# Nanobody substitutions against a DsrE family protein

The target is a DsrE family protein from Alphaproteobacteria.

Target sequence: MHESPSQPLLTIVTSKDPQTQLMALILTNAAMQKGAKPRILLCSAAGDLALKAPPASATAPLAPKGMSPQKLLQNLMANGVAVEVCAIYLPNRSLDKAALLDGIGVAMPDAVAEYILLENQKFLNF

Starting nanobody, numbered sequentially along the chain: QVQLQESGGGLVQAGGSLRLSCAASGSVSSGDMMGWYRQAPGKQREFVAISLLGLGLYAGSVKGRFTISRDNAKNTVYLQMNSLEPEDTAVYYCNVLSSDDQYWGQGTQVTVSA

Predicted complex (target, then binder):
Amino acid sequence: MHESPSQPLLTIVTSKDPQTQLMALILTNAAMQKGAKPRILLCSAAGDLALKAPPASATAPLAPKGMSPQKLLQNLMANGVAVEVCAIYLPNRSLDKAALLDGIGVAMPDAVAEYILLENQKFLNF
Amino acid sequence: QVQLQESGGGLVQAGGSLRLSCAASGSVSSGDMMGWYRQAPGKQREFVAISLLGLGLYAGSVKGRFTISRDNAKNTVYLQMNSLEPEDTAVYYCNVLSSDDQYWGQGTQVTVSA
Repeated sequence: MHESPSQPLLTIVTSKDPQTQLMALILTNAAMQKGAKPRILLCSAAGDLALKAPPASATAPLAPKGMSPQKLLQNLMANGVAVEVCAIYLPNRSLDKAALLDGIGVAMPDAVAEYILLENQKFLNF
Repeated sequence: QVQLQESGGGLVQAGGSLRLSCAASGSVSSGDMMGWYRQAPGKQREFVAISLLGLGLYAGSVKGRFTISRDNAKNTVYLQMNSLEPEDTAVYYCNVLSSDDQYWGQGTQVTVSA
């Protein structure tokens, strides 16, 4: 039998603003605690959160708990959340996969399209 | 495991053309990115062009002069390089990027004389 499927959630983050980035990740974590199965897609400026050498905004702690966007991202990864950068992020930065934190993949558009088309797919966009 | 074999480099005068080829052996999906980076002496490797699902994406410095194309049946990507300039002199590396893995060729030298 059969358990009800988990609730897939695709969190898309594009903003360069660290408060916006952090809030997207806080909400993703909260949704996971309520039974969602999230994936995180980092596009455009938000792809910088995935870098081994990130901008200072990615690691600077924010009030009230002193969490940074990249630290929370890594905590989510440690809890099994899949994290990928958008396919065109690396070429547009003249970077390759070696610049990304270990465990972060590259989201190929045809694979992402499969998730987009899931009948019960939910989205969180920042 | 994917292995990449580049060909088509050489010496050409400014204004000339070259066509690079890169054949991949092993499993490469039509949804993976295939393309080209280049590295001039003393500089960092930089993006040139990539093919993704039939779309060509280009660095600004080569747009309009270079054309990428891909034959998925042969797992081969081509770079047609027209109107070459001395600044295009570099080792050109084929690159394949899948969701979890990245592969590089050994590179082919392109030299553009004034």

All structures and effects on binding are computed predictions that only experiments could confirm.

## 1. Gly31→Arg/Ser99→Asn

Binder Gly31, in CDR1, grazes target Met108 and Asp110, while Ser99, in CDR3, forms a backbone-to-backbone hydrogen bond with target Val106. The mutant ranks about level with the starting design, which is retained. Arg31 rests against target Asp110, and Asn99 keeps the hydrogen bond, probably because that bond uses only main-chain atoms and a small polar replacement leaves them in place.

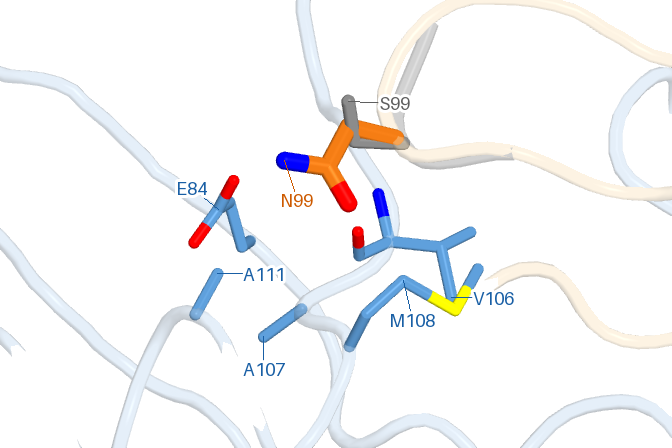
Ser99→Asn near target Glu84, Val106 and Met108, with the old side chain in gray, the new one in orange and target residues in blue. In every panel, a dashed line is a polar contact in that particular model; a bond that most other predictions lack is treated as absent in the text.

## 2. Ser99→Phe

Binder Ser99, bonded through its backbone to a target strand at Val106, now becomes aromatic. Predicted affinity falls sharply, and serine stays. Phe99 lies against target Glu84, and the backbone bond is gone. The bulky ring probably pulls CDR3 away from the strand while offering the acidic glutamate no polar partner.

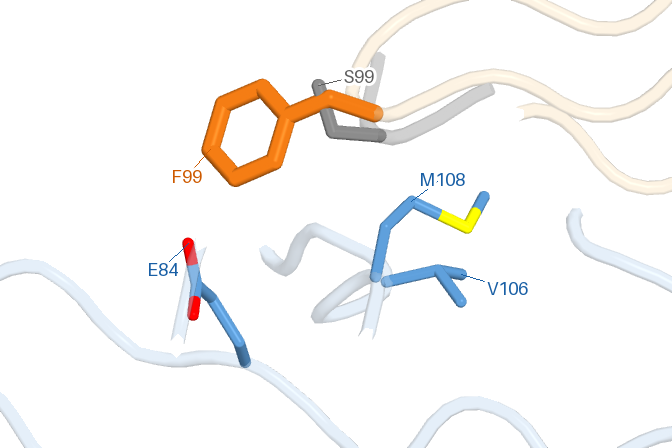
Ser99→Phe with target Glu84, Val106 and Met108.

## 3. Asp32→Tyr

Binder Asp32, in CDR1, makes only marginal contact with target Met108. The mutant outperforms the starting design in silico and becomes the best design so far. Tyr32 is just as marginal a contact, but neighboring binder Met33 now reaches target Pro91. The benefit may therefore be indirect, through a shift in how the loop sits.

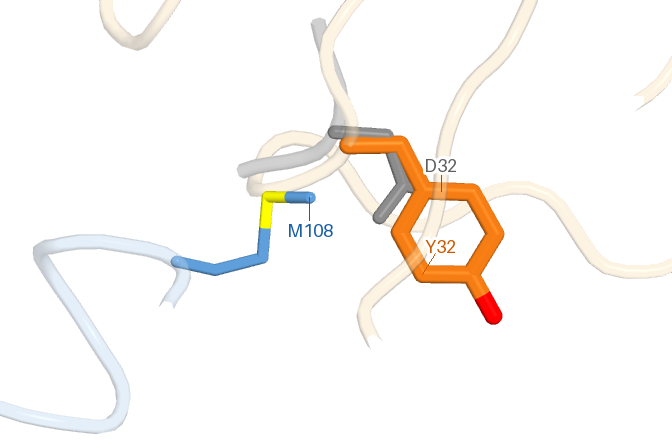
Asp32→Tyr beside target Met108.

## 4. Met33→Leu/Leu57→Tyr

Binder Met33 lies against target Ala87, Pro91 and Met108, and Leu57, in CDR2, contacts target Ile88. The mutant ranks lower than the best design so far and is dropped. Leu33 no longer reaches Pro91, Tyr57 trades Ile88 for packing and a hydrogen bond with target Asn92, and binder Leu97 loses target Val106. The new polar contact may not repay the lost hydrophobic packing, although either substitution could be responsible.

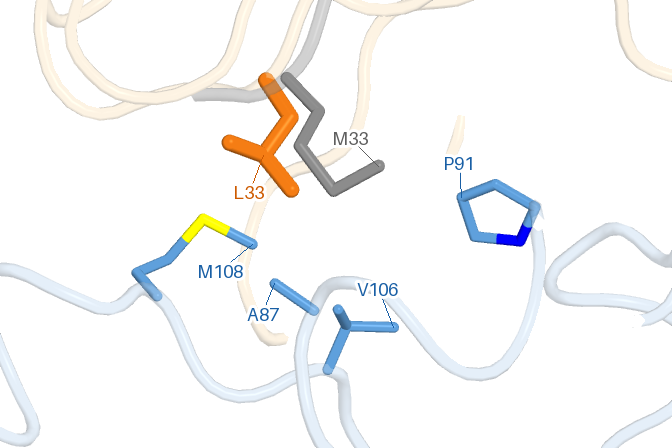
Met33→Leu among target Ala87, Pro91, Val106 and Met108.

## 5. Tyr32→Glu

Binder Tyr32, which only brushes target Met108, is replaced by an acidic residue. Predicted affinity decreases, so tyrosine is kept. Glu32 has the same faint contact, but binder Met33 loses target Pro91. As in mutant 3, any effect of position 32 seems to pass through its neighbor.

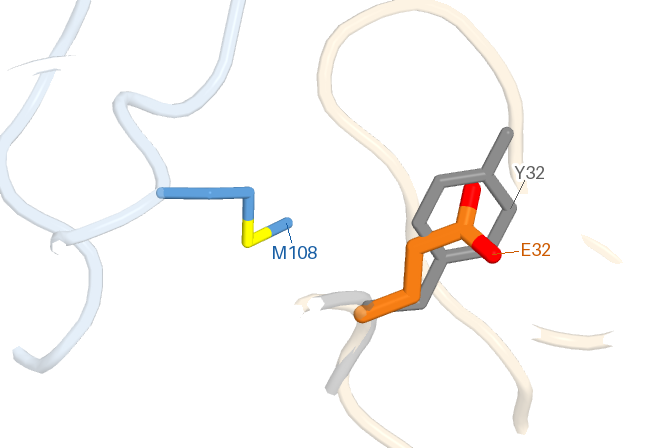
Tyr32→Glu beside target Met108.

## 6. Ile50→Thr/Ser99→Arg

Binder Ile50, in CDR2, lightly touches target Pro91, and Ser99 holds the backbone bond to target Val106. Predicted affinity rises, and both substitutions enter the best design so far.

Arg99 preserves that bond, lies along target Glu84 and Gly105, and forms a salt bridge with Glu84, despite the like charge of nearby target Arg39. Thr50 has no persistent target contact, and binder Leu57 loses its packing on target Ile88. Unlike phenylalanine, flexible arginine can apparently reach the acid without disturbing the backbone. This is a plausible source of the gain, but the two substitutions are not tested separately.

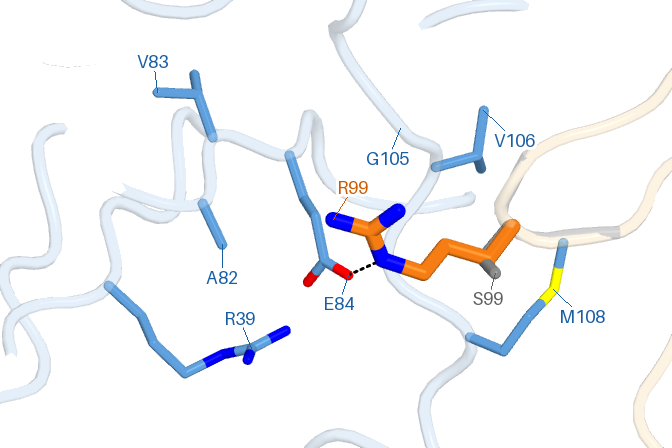
Ser99→Arg with target Arg39, Glu84, Gly105 and Val106.

## 7. Tyr32→Asp

Binder Tyr32, still at the fringe of target Met108, reverts to the starting residue. The ranking is essentially unchanged, and Tyr32 remains. Asp32 also just grazes Met108. Tyrosine's earlier advantage thus appears to depend on the rest of the design, and an acidic residue here is not always costly.

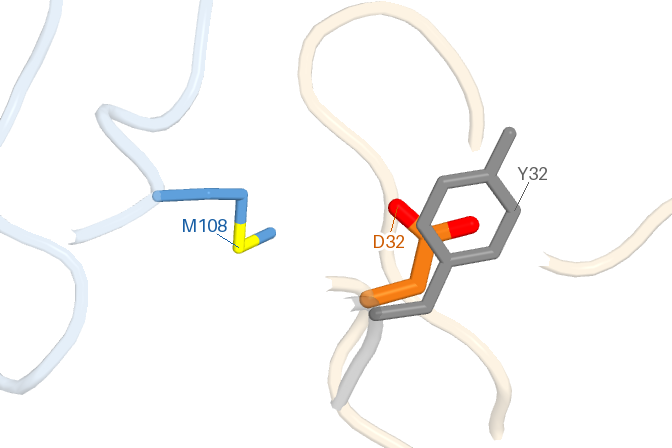
Tyr32→Asp beside target Met108.

## 8. Leu52→Pro

Binder Leu52, in CDR2, packs against target Pro109. The mutant underperforms by a wide margin in silico and is discarded. Pro52 makes no lasting target contact, binder Leu53 loses target Asp110, and binder Met33 loses target Pro91. Binder Thr50 and Leu57 settle onto Pro91, with Leu57 also regaining target Ile88. Proline probably both removes a hydrophobic contact and reshapes the loop through its constrained backbone.

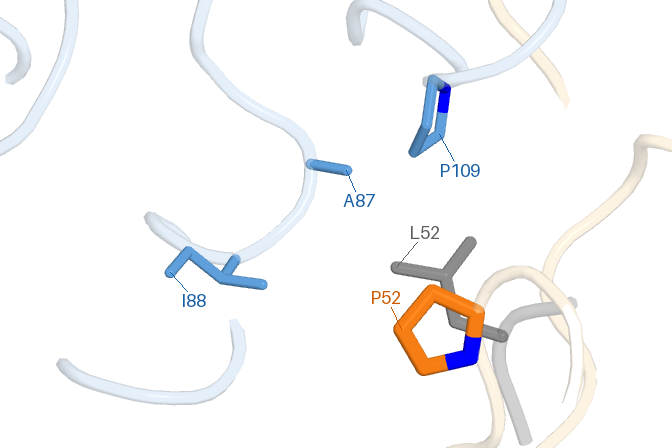
Leu52→Pro with target Ala87, Ile88 and Pro109.

## 9. Ser98→Gly

Binder Ser98, in CDR3, has only glancing contact with target Val106 and Met108. Predicted affinity holds about steady, and the substitution is not carried forward.

Gly98 is similarly peripheral, but contacts shift elsewhere. Binder Arg45 gains a salt bridge with target Asp96, binder Tyr37 moves its packing from Asp96 to target Ser94, and binder Leu57 regains target Ile88. Binder Met33 loses target Pro91 and Met108. These changes may offset one another, and the serine side chain itself seems to contribute little.

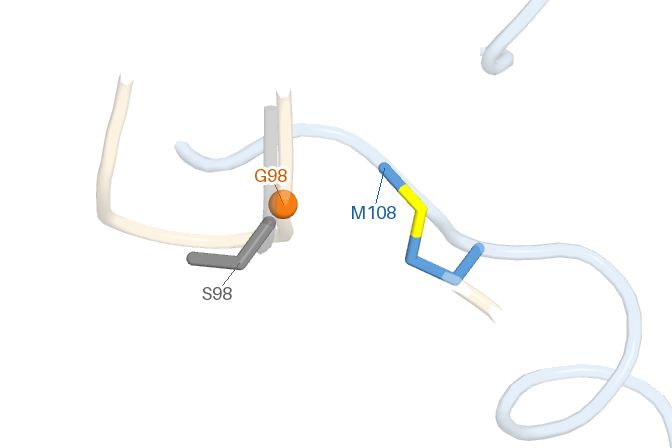
Ser98→Gly near target Met108.

## 10. Leu57→Ile/Leu97→Ile

Binder Leu57 now only skims target Ile88 and Pro91, while Leu97, in CDR3, contacts target Lys97 and Val106. The mutant ranks higher and takes over as the best design so far. Ile57 packs against Pro91, Ile97 keeps Val106 but gives up Lys97, and binder Met33 loses target Met108. Isoleucine has the size of leucine but branches closer to the backbone, so a better hydrophobic fit is a reasonable inference. Neither position can be credited alone.

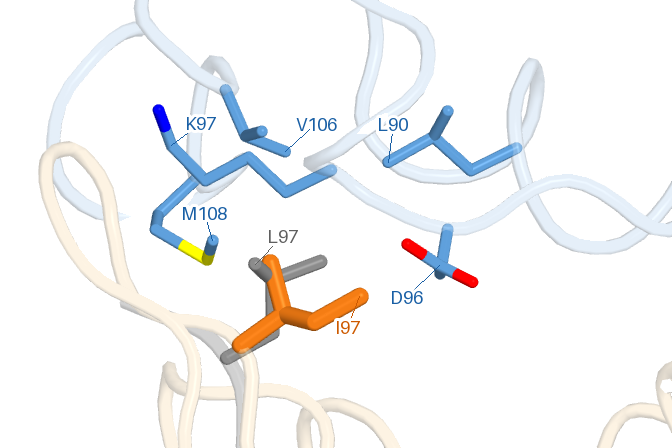
Leu97→Ile with target Leu90, Lys97, Val106 and Met108.

## 11. Ile57→Arg/Ile97→Val

Binder Ile57 rests on target Pro91, and binder Ile97 on target Val106. A large decrease in predicted affinity follows, and both isoleucines stay.

Arg57 leaves Pro91 for target Ile88 and a hydrogen bond to target Asn92, while Val97 still touches Val106. Binder Arg45 pairs with target Asp96 and binder Thr50 meets Pro91, but binder Leu53 loses target Asp110. A charged residue may suit the nonpolar patch poorly, and the smaller valine may fill its site less well. As in mutant 4, a bond to Asn92 does not rescue the design.

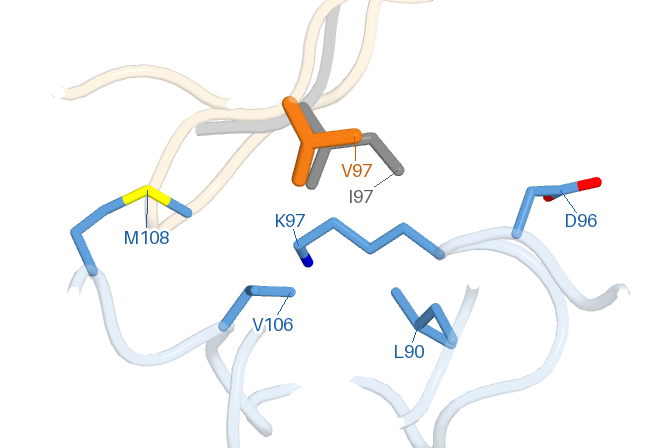
Ile97→Val with target Leu90, Lys97, Val106 and Met108.

## 12. Gln102→Arg

Binder Gln102, in CDR3, lies against target Asp96 and Lys97, hydrogen-bonding to Asp96 and to the backbone of Lys97. The mutant ranks far lower, so glutamine is retained. Arg102 keeps the packing and forms a salt bridge with Asp96, but the bond to the Lys97 backbone disappears. Binder Tyr37 also loses its packing on Asp96, and binder Ile57 loses target Pro91. The neutral amide, which can both donate and accept hydrogen bonds, probably fits this loop better than a longer cation placed near a lysine.

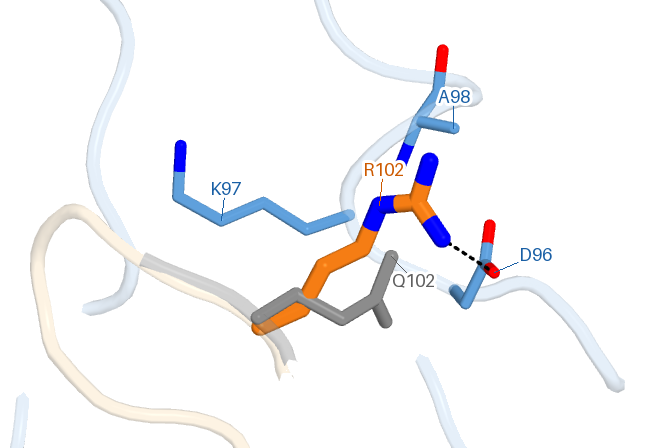
Gln102→Arg with target Asp96, Lys97 and Ala98.

## 13. Gly31→Lys

Binder Gly31 barely reaches target Met108 and Asp110. In silico, the mutant performs on a par with the best design so far, which keeps its glycine. Lys31 contacts Asp110 as binder Leu53 loses it, so the substitution may merely exchange one peripheral contact for another.

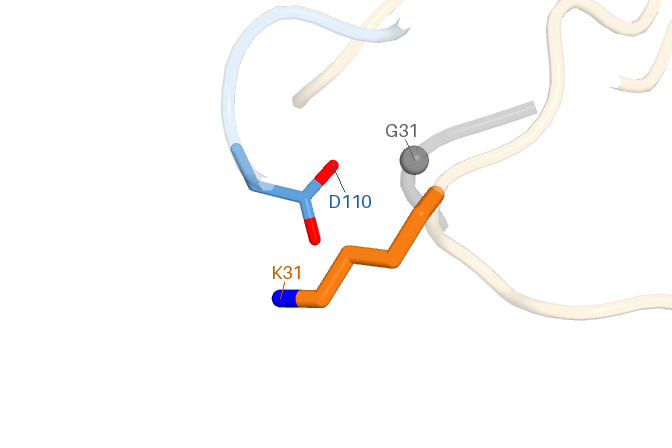
Gly31→Lys beside target Asp110.

## 14. Leu52→Pro

Binder Leu52, still against target Pro109, is changed to proline again, now with Ile57 and Ile97 present. Predicted affinity falls, and leucine stays. Pro52 again has no stable contact and binder Met33 loses target Pro91, while binder Thr50 gains Pro91 and binder Ile57 gains target Ile88. The penalty is smaller than in mutant 8, but its recurrence supports a role for leucine's packing or the loop shape it allows.

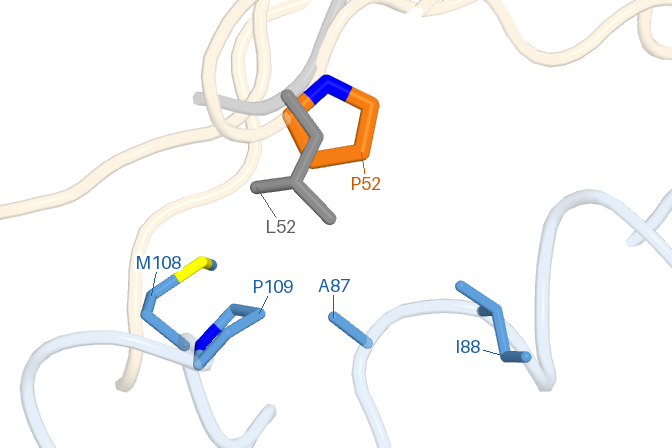
Leu52→Pro with target Ala87, Ile88, Met108 and Pro109.

## 15. Ile97→Val/Ser98→Asp

Binder Ile97 packs against target Val106, and binder Ser98 grazes target Lys97, Val106 and Met108. The mutant underperforms in silico and is not kept. Val97 and Asp98 touch the same residues as their predecessors, while binder Arg45 gains a salt bridge with target Asp96 and binder Thr50 reaches target Pro91. These contacts do not explain the decline. Valine also appears in mutant 11, which casts suspicion on it, but it is never tested alone.

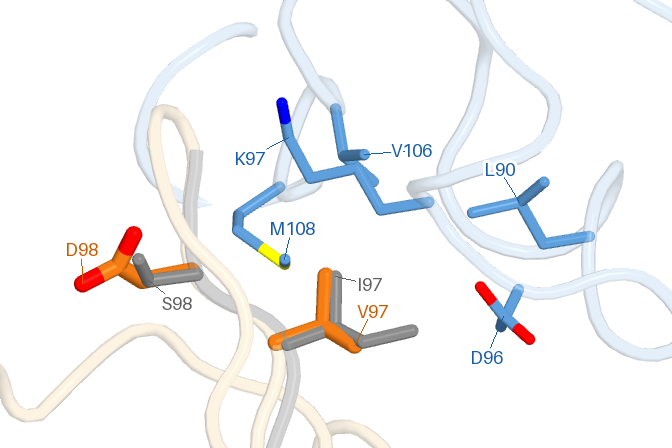
Ile97→Val/Ser98→Asp with target Leu90, Asp96, Lys97, Val106 and Met108.

## 16. Gly31→Arg

Binder Gly31, at the edge of target Met108 and Asp110, is now the only residue changed. Predicted affinity is about the same, and the best design so far stands. Arg31 packs against Asp110 and forms salt bridges with it and target Glu114, while binder Met33 loses target Pro91. Ion pairs at the rim may yield little because water competes for the charges, consistent with mutants 1 and 13.

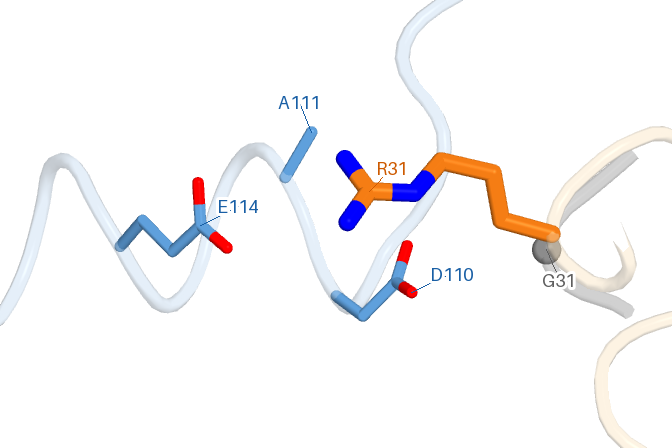
Gly31→Arg with target Asp110, Ala111 and Glu114.

## Final design

The overall best is mutant 10, carrying Asp32→Tyr/Ile50→Thr/Leu57→Ile/Leu97→Ile/Ser99→Arg. It ranks far higher than the starting nanobody, and its interface is predicted with confidence.

Final sequence: QVQLQESGGGLVQAGGSLRLSCAASGSVSSGYMMGWYRQAPGKQREFVATSLLGLGIYAGSVKGRFTISRDNAKNTVYLQMNSLEPEDTAVYYCNVISRDDQYWGQGTQVTVSA

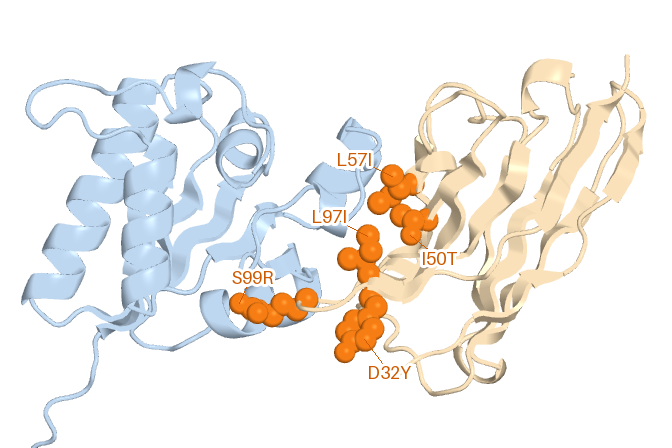
The final complex, with the target in pale blue, the binder in pale orange and side chains that differ from the start as orange spheres.

## What the predictions favor

The predictions favor hydrophobic side chains over the target's nonpolar patches. Binder Met33 covers target Ala87 and Pro91, Ile57 meets Pro91, and Ile97 meets target Val106. Binder Leu52 and Leu53 cover target Pro109. Tyr32 rests on target Met108 in the final model, although its advantage depends on context.

At binder position 99, the favored side chain preserves the backbone bond to target Val106, and arginine also pairs with target Glu84. The target loop from Ser94 to Lys97 favors the neutral amide of binder Gln102. It is also held by binder framework residues that were never varied: Tyr37 and Phe47 supply hydrogen bonds and packing, and Trp104 lies against target Asp96.

The clearest binder substitutions to avoid are proline at 52, phenylalanine at 99 and arginine at 102. Tyrosine or arginine at 57, leucine at 33, valine at 97 and aspartate at 98 are suspect only as parts of combinations. A positive charge at 31 brings no clear predicted gain, and an added salt bridge is no substitute for the existing packing and backbone hydrogen bonds.